# Side-chain changes in an antibody Fv against ribonuclease P protein

The binder covers a short helix near the N-terminus of its target, together with neighbouring strands and loops, a surface that mixes hydrophobic and charged side chains. The target is the ribonuclease P protein component from Gammaproteobacteria. Nothing here was measured: all structures and effects on binding are model predictions.

Target: MSAQTYGKTLRLLSPGDFKQVFDKATFRAPHQHFMLLACSNGLEHPRLGLVISKKNVRHAVNRNRIKRQVREYFRLHQQELPAIDCIFLARRGLDQVDSPTLVKQLQAQFKRLSKKALRDNP

Starting Fv: VH: QVQLQQSGAELMNPGASVKISCKSTGYNVTLYYIEWVKQRPGHGLEWMGEIKELYGWLNHNEKFKGKAIFTADASSNTAYMELSSLTSEDSAVYYCARRHTPGGKLEEYWGQGTLVTVSA VL: DVLMTQTPLSLPVSLGDQASISCRSSQTLLHTNGENFFEWYLQKPGQSPKLLIYKGSNRYSGVPDRVSGSGSGTDFTLKISRVEAEDLGVYYCFQNLHWGKTFGGGTKLEIK

The predicted pose of the binder on its target:
Amino acid sequence: MSAQTYGKTLRLLSPGDFKQVFDKATFRAPHQHFMLLACSNGLEHPRLGLVISKKNVRHAVNRNRIKRQVREYFRLHQQELPAIDCIFLARRGLDQVDSPTLVKQLQAQFKRLSKKALRDNP
Amino acid sequence: QVQLQQSGAELMNPGASVKISCKSTGYNVTLYYIEWVKQRPGHGLEWMGEIKELYGWLNHNEKFKGKAIFTADASSNTAYMELSSLTSEDSAVYYCARRHTPGGKLEEYWGQGTLVTVSA
Amino acid sequence: DVLMTQTPLSLPVSLGDQASISCRSSQTLLHTNGENFFEWYLQKPGQSPKLLIYKGSNRYSGVPDRVSGSGSGTDFTLKISRVEAEDLGVYYCFQNLHWGKTFGGGTKLEIK
């Protein structure tokens, strides 16, 4: 069932997609090890982009692991989110966070982001 | 009042590395997109890549991935580009530019350019 | 990579002439937000490039009214209603929507 797949329609695909979120970042949900930035997108579903730099997560195996975890979370919870373009930004120490903890943190921060987005888009 | 001051011209041997600096006045350089552009003598402009250090954002022209490394340092208010394994193809003027879109209005400033010459 | 094709490559003019420069992109530059991620630059000999137009049609600060940009998606035009000496140089189009952001090959605006 494609309603919970993470296909191209759910991804920020171009640098322009990222630039718009960065420039308009109306909704922010900061955390010690990552940040969520978002803006309304005018679509009927949310989209996700990832910025996981070598500066913040040194080893590629960890960057790929984190990418999979965040994408999996987003794929499974996409129907709980308003129509926003969202960027997940890694911060230092993220590679030391275990999977159950990261899932809890993602849940908390996406909920916070959603609350801010729904308040401003009645 | 915003200026980008690039480091001076470099004469380099083949196979060497060079690090070009781009020092900003005003607000911290890590808050902006810093673009890097190459121009060989008698040629057009070629976009190399960009960094927005605050967000860990890097975007490379695929041609320069592995050739150019972009960094930015808040304490010195300076962006850098390092070129490795220099060849005559790397002889060019290199520009940095600072971009920011406050309130939807673009602000953009360019450095003066840095000439890199790789001896044959 | 997105190809940015400028025409003409050279545009000889007399001062006071109207000038028109075209740029075609191999992919649409119109973002779903309704904005074109397309810019025009001018580079004079020995100088850094200077931004003239952003988002396809917005004049950058300090750019005179005689310089205008138009078009959307894949086809963009720069127009100068009355060419002055300060308009001479090489014009570049630029896309900043897609990976591998791309300049066009340039159009030299020069005196006949």

Numbering is sequential along each chain. Binder residues are marked VH or VL, and unmarked residues belong to the target. Each variant is compared with the template, the best design up to that point.

## 1. VH G56M / VL E35R

VH Gly56, in CDR-H2, grazes Val51 and Ser53, while VL Glu35, in CDR-L1, just reaches Lys24. The pair is predicted to weaken binding. No reliable pose emerges. Methionine may crowd the site, or arginine may repel Lys24, but the effects cannot be separated.

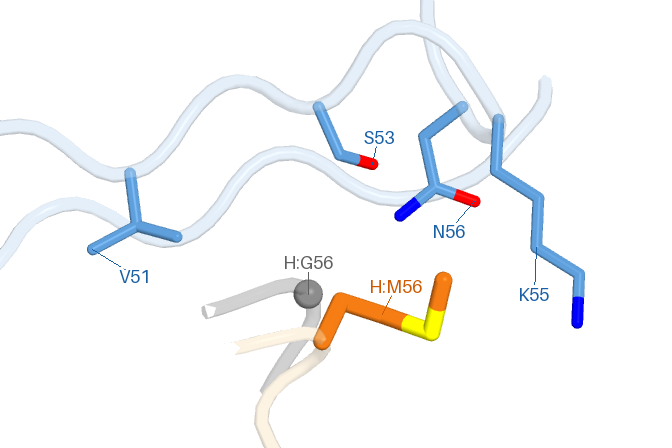
VH G56M near Val51, Ser53 and Lys55, with the old side chain gray, the new one orange and target residues blue. Dashes in these pictures mark polar contacts in a single prediction; the text follows the consensus of the predictions, so the two can differ.

## 2. VH Y55W

VH Tyr55 rests against Phe22, Leu37 and Leu89. Predicted binding is diminished by the change, and the pose becomes uncertain. This hydrophobic patch probably fits a single ring better than the bulkier indole.

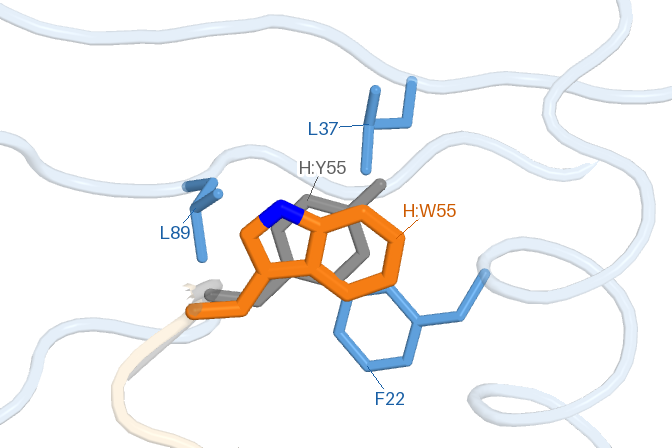
VH Y55W beside Phe22, Leu37 and Leu89.

## 3. VH W57Q

VH Trp57 lies across Pro15, Phe18, Phe22 and Val51. With glutamine in place, the modelled Fv engages the target less well and has no dependable pose. A smaller, polar side chain presumably cannot cover this broad nonpolar surface.

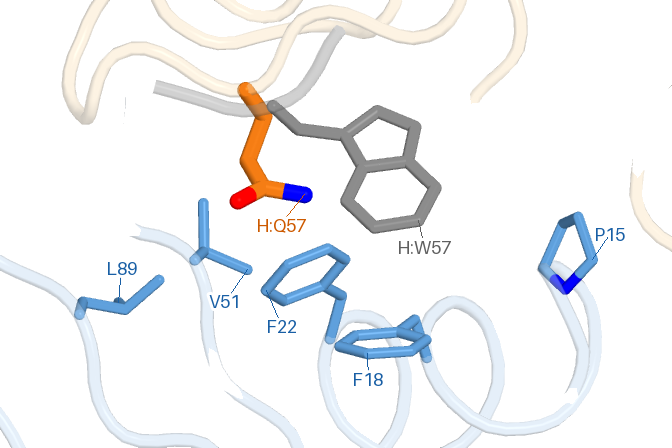
VH W57Q overlaid on the template's pose, with Pro15, Phe18, Phe22 and Val51.

## 4. VH E53D

VH Glu53 lies along Lys55 and forms a salt bridge with it. The change improves predicted binding and is carried forward. Aspartate keeps the bridge while giving up the packing. Its shorter side chain may hold the charge in place with less flexibility to lose.

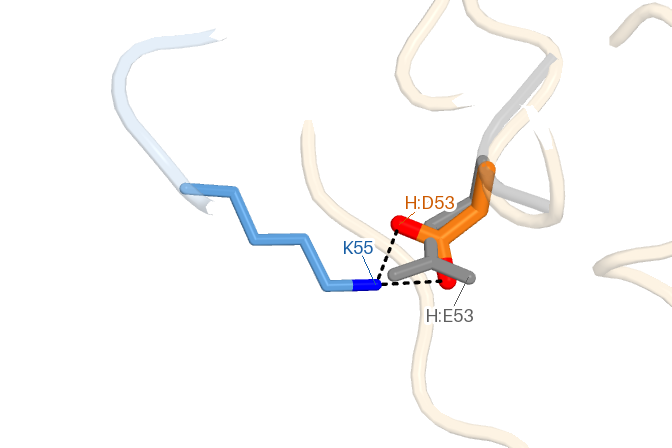
VH E53D next to Lys55.

## 5. VH D53S / VL L97F

VH Asp53 pairs with Lys55, and VL Leu97, in CDR-L3, makes a backbone-to-backbone hydrogen bond with Gly16. Computed binding is greatly diminished, with no convincing pose. Serine cannot form the salt bridge, and phenylalanine may displace CDR-L3; either could be responsible.

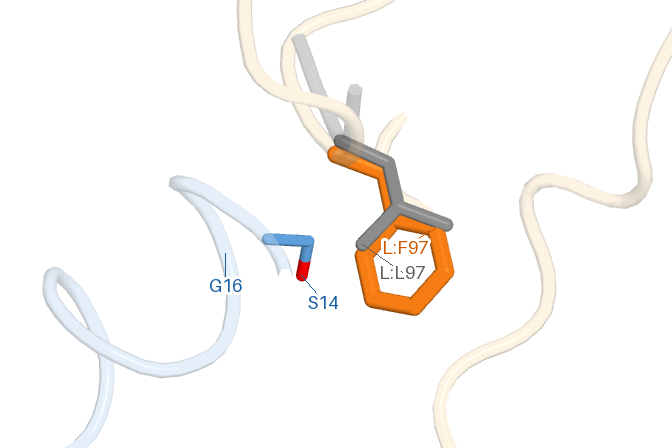
VL L97F overlaid on the template's pose, near Ser14 and Gly16.

## 6. VH Y33F / VH Y55H

VH Tyr33, in CDR-H1, contacts Lys19 and Phe22, and VH Tyr55 covers Phe22, Leu37 and Leu89. With both replaced, predicted engagement is far poorer and the pose is unresolved. The first change removes a hydroxyl and the second puts a smaller, more polar ring on a hydrophobic patch. Both plausibly cost something.

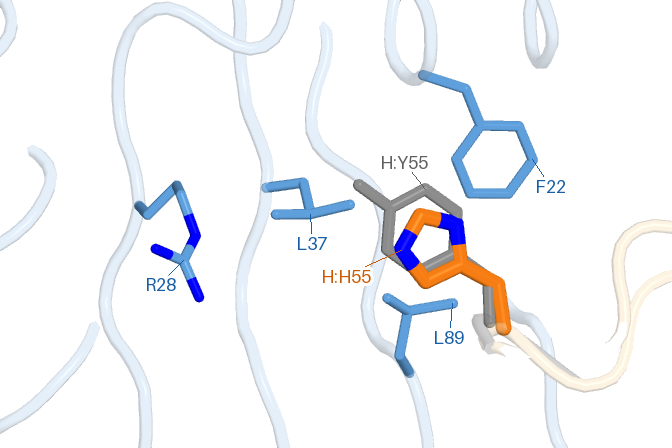
VH Y55H with Phe22, Arg28, Leu37 and Leu89.

## 7. VH G56A / VL F37Y

VH Gly56 skims Val51 and Ser53, while VL Phe37 sits against Gly16. The pair makes the Fv a weaker predicted binder, without a trustworthy pose. The additions are only a methyl and a hydroxyl, suggesting that at least one site has little room.

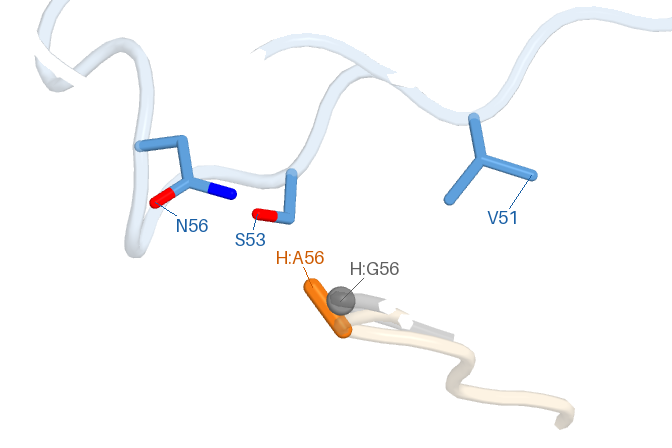
VH G56A near Val51, Ser53 and Asn56.

## 8. VH Y33K

The ring of VH Tyr33 leans on Lys19 and Phe22. Modelled binding is sharply reduced by the change, and no pose is well supported. The likely reasons are lost aromatic packing and a new positive charge beside Lys19.

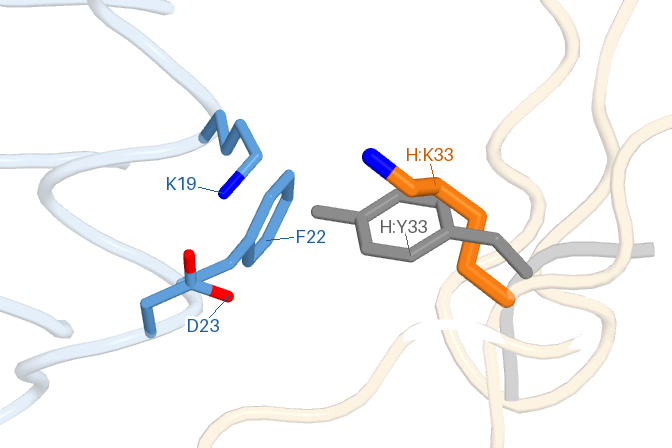
VH Y33K with Lys19, Phe22 and Asp23.

## 9. VL N96L / VL L97V

VL Asn96 brushes Gly16 and Lys19, and VL Leu97 bonds to Gly16 through its backbone. With these changes, the target is predicted to be engaged much less well. The pose is uncertain. Valine branches close to the backbone and might disturb that bond, although neither change is isolated.

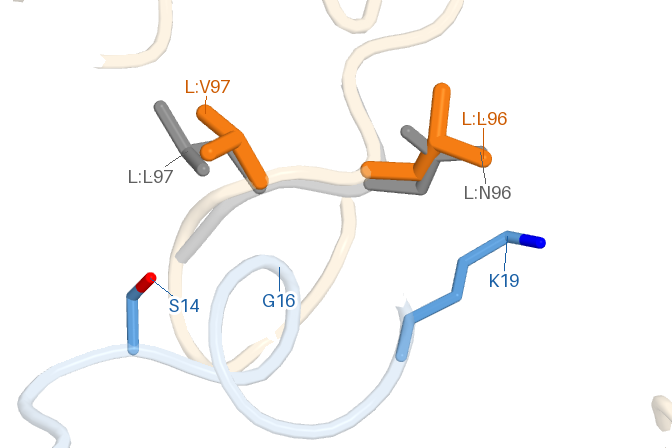
VL N96L/L97V near Ser14, Gly16 and Lys19.

## 10. VL F37Y / VL L97V

VL Phe37 and VL Leu97 both meet Gly16, one by packing and one by a backbone bond. The pair greatly weakens predicted binding and leaves no credible pose. Glycine allows a close approach, which may make shape critical here. Both changes have appeared in other weaker variants, but never alone.

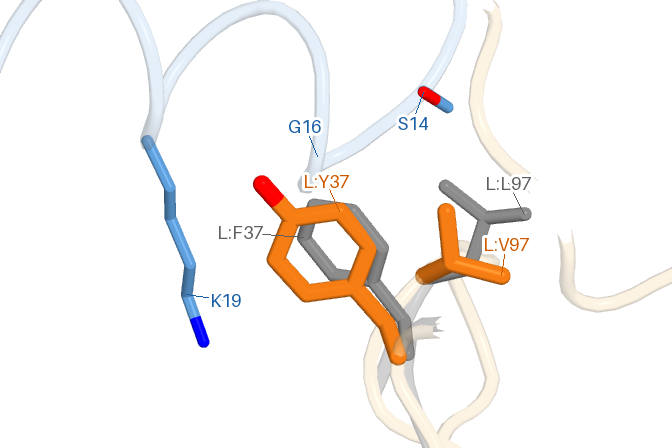
VL F37Y/L97V around Ser14, Gly16 and Lys19.

## 11. VL L97D / VL W99F

Near the bond between VL Leu97 and Gly16, VL Trp99 hydrogen-bonds to the Leu13 backbone and contacts Ser14, Pro15 and Phe18. Computed binding falls steeply, and the Fv is not reliably placed. Phenylalanine lacks the indole NH donor, while aspartate brings charge close to Asp17. Either may contribute.

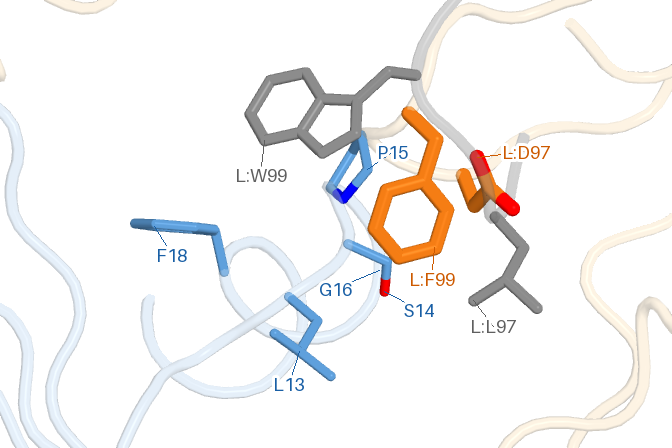
VL L97D/W99F overlaid on the template's pose, with Leu13, Ser14, Pro15, Gly16 and Phe18.

## 12. VL K101H

VL Lys101, in CDR-L3, holds a positive charge close to Lys19. With histidine in place, predicted engagement is far better, and the variant becomes the template.

VL His101 packs against Pro15 and hydrogen-bonds to Lys19. Elsewhere, VH Glu50 gains a salt bridge with Lys19, VH Tyr33 a hydrogen bond to Asp23, and VL His31 contact with Gly16. VH Arg99 no longer lies close to Lys19, and VH Trp57 loses contact with Val51. Replacing a repelling charge with a largely neutral ring probably lets Lys19 settle among compatible partners.

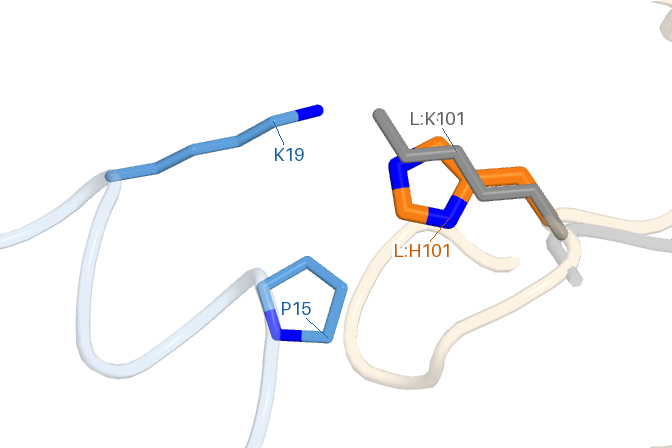
VL K101H with Pro15 and Lys19.

## 13. VH G56P

VH Gly56 makes only glancing contact with Val51 and Ser53. The change makes predicted binding much worse. Proline does pack against Ser53 and Lys55, so added contact alone does not explain the result. CDR-H2 may need glycine's small size or backbone freedom, which would also fit the methionine and alanine variants.

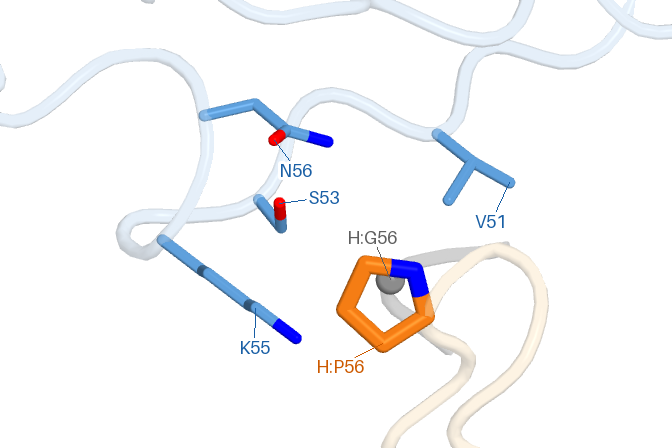
VH G56P among Val51, Ser53, Lys55 and Asn56.

## 14. VH K105I / VL N96F

VH Lys105, in CDR-H3, has no persistent target contact, and VL Asn96 grazes Gly16. Modelled binding is enhanced, and both changes are kept. VH Ile105 likewise makes no lasting contact, VL Phe96 only brushes Pro15, Gly16 and Lys19, and VL Trp99 loses its packing on Phe18. These contacts do not explain the gain, and neither change can be credited alone.

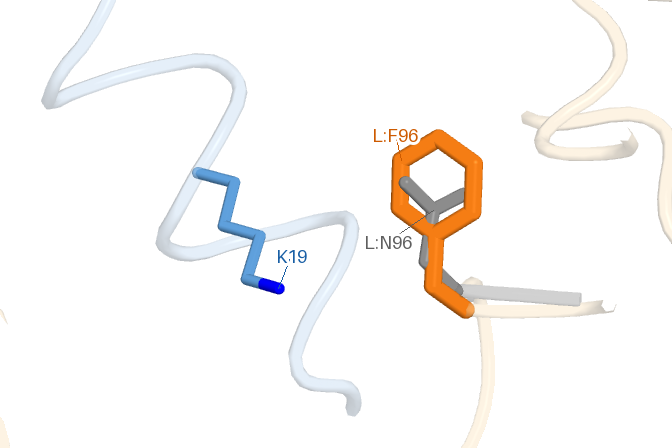
VL N96F near Lys19.

## The resulting design

The best design carries VH E53D/K105I and VL N96F/K101H. It is predicted to bind far better than the starting Fv, with a confidently modelled interface.

Final Fv: VH: QVQLQQSGAELMNPGASVKISCKSTGYNVTLYYIEWVKQRPGHGLEWMGEIKDLYGWLNHNEKFKGKAIFTADASSNTAYMELSSLTSEDSAVYYCARRHTPGGILEEYWGQGTLVTVSA VL: DVLMTQTPLSLPVSLGDQASISCRSSQTLLHTNGENFFEWYLQKPGQSPKLLIYKGSNRYSGVPDRVSGSGSGTDFTLKISRVEAEDLGVYYCFQFLHWGHTFGGGTKLEIK

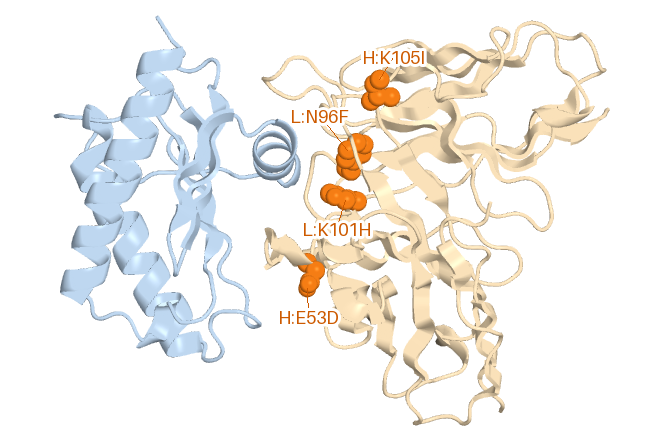
The final complex, with the target pale blue, the binder pale orange and side chains that differ from the start as orange spheres.

## What the predictions favor

The predictions favor aromatic cover for the target's nonpolar surface: VH Tyr55 on Phe22, Leu37 and Leu89, VH Trp57 on Pro15, Phe18 and Phe22, and VH Tyr33 on Lys19 and Phe22, with a hydrogen bond to Asp23.

The target's lysines suit acidic or neutral partners. Lys55 pairs with VH Asp53, preferred over glutamate, Lys24 with VL Glu35, and Lys19 with VH Glu50 and VL His101.

At the start of the helix, VL Trp99 and VL Leu97 bond to the backbone of Leu13 and Gly16, and VL Phe37 packs on Gly16. These three are best retained, although they were changed only in pairs. Along the helix, VL His31 and VL Asn33 supply hydrogen bonds to Asp17 and Gln20.

The predictions argue against positive charge near Lys19, a bulkier ring at VH 55, a small polar residue at VH 57, and replacing VH Gly56, particularly with proline.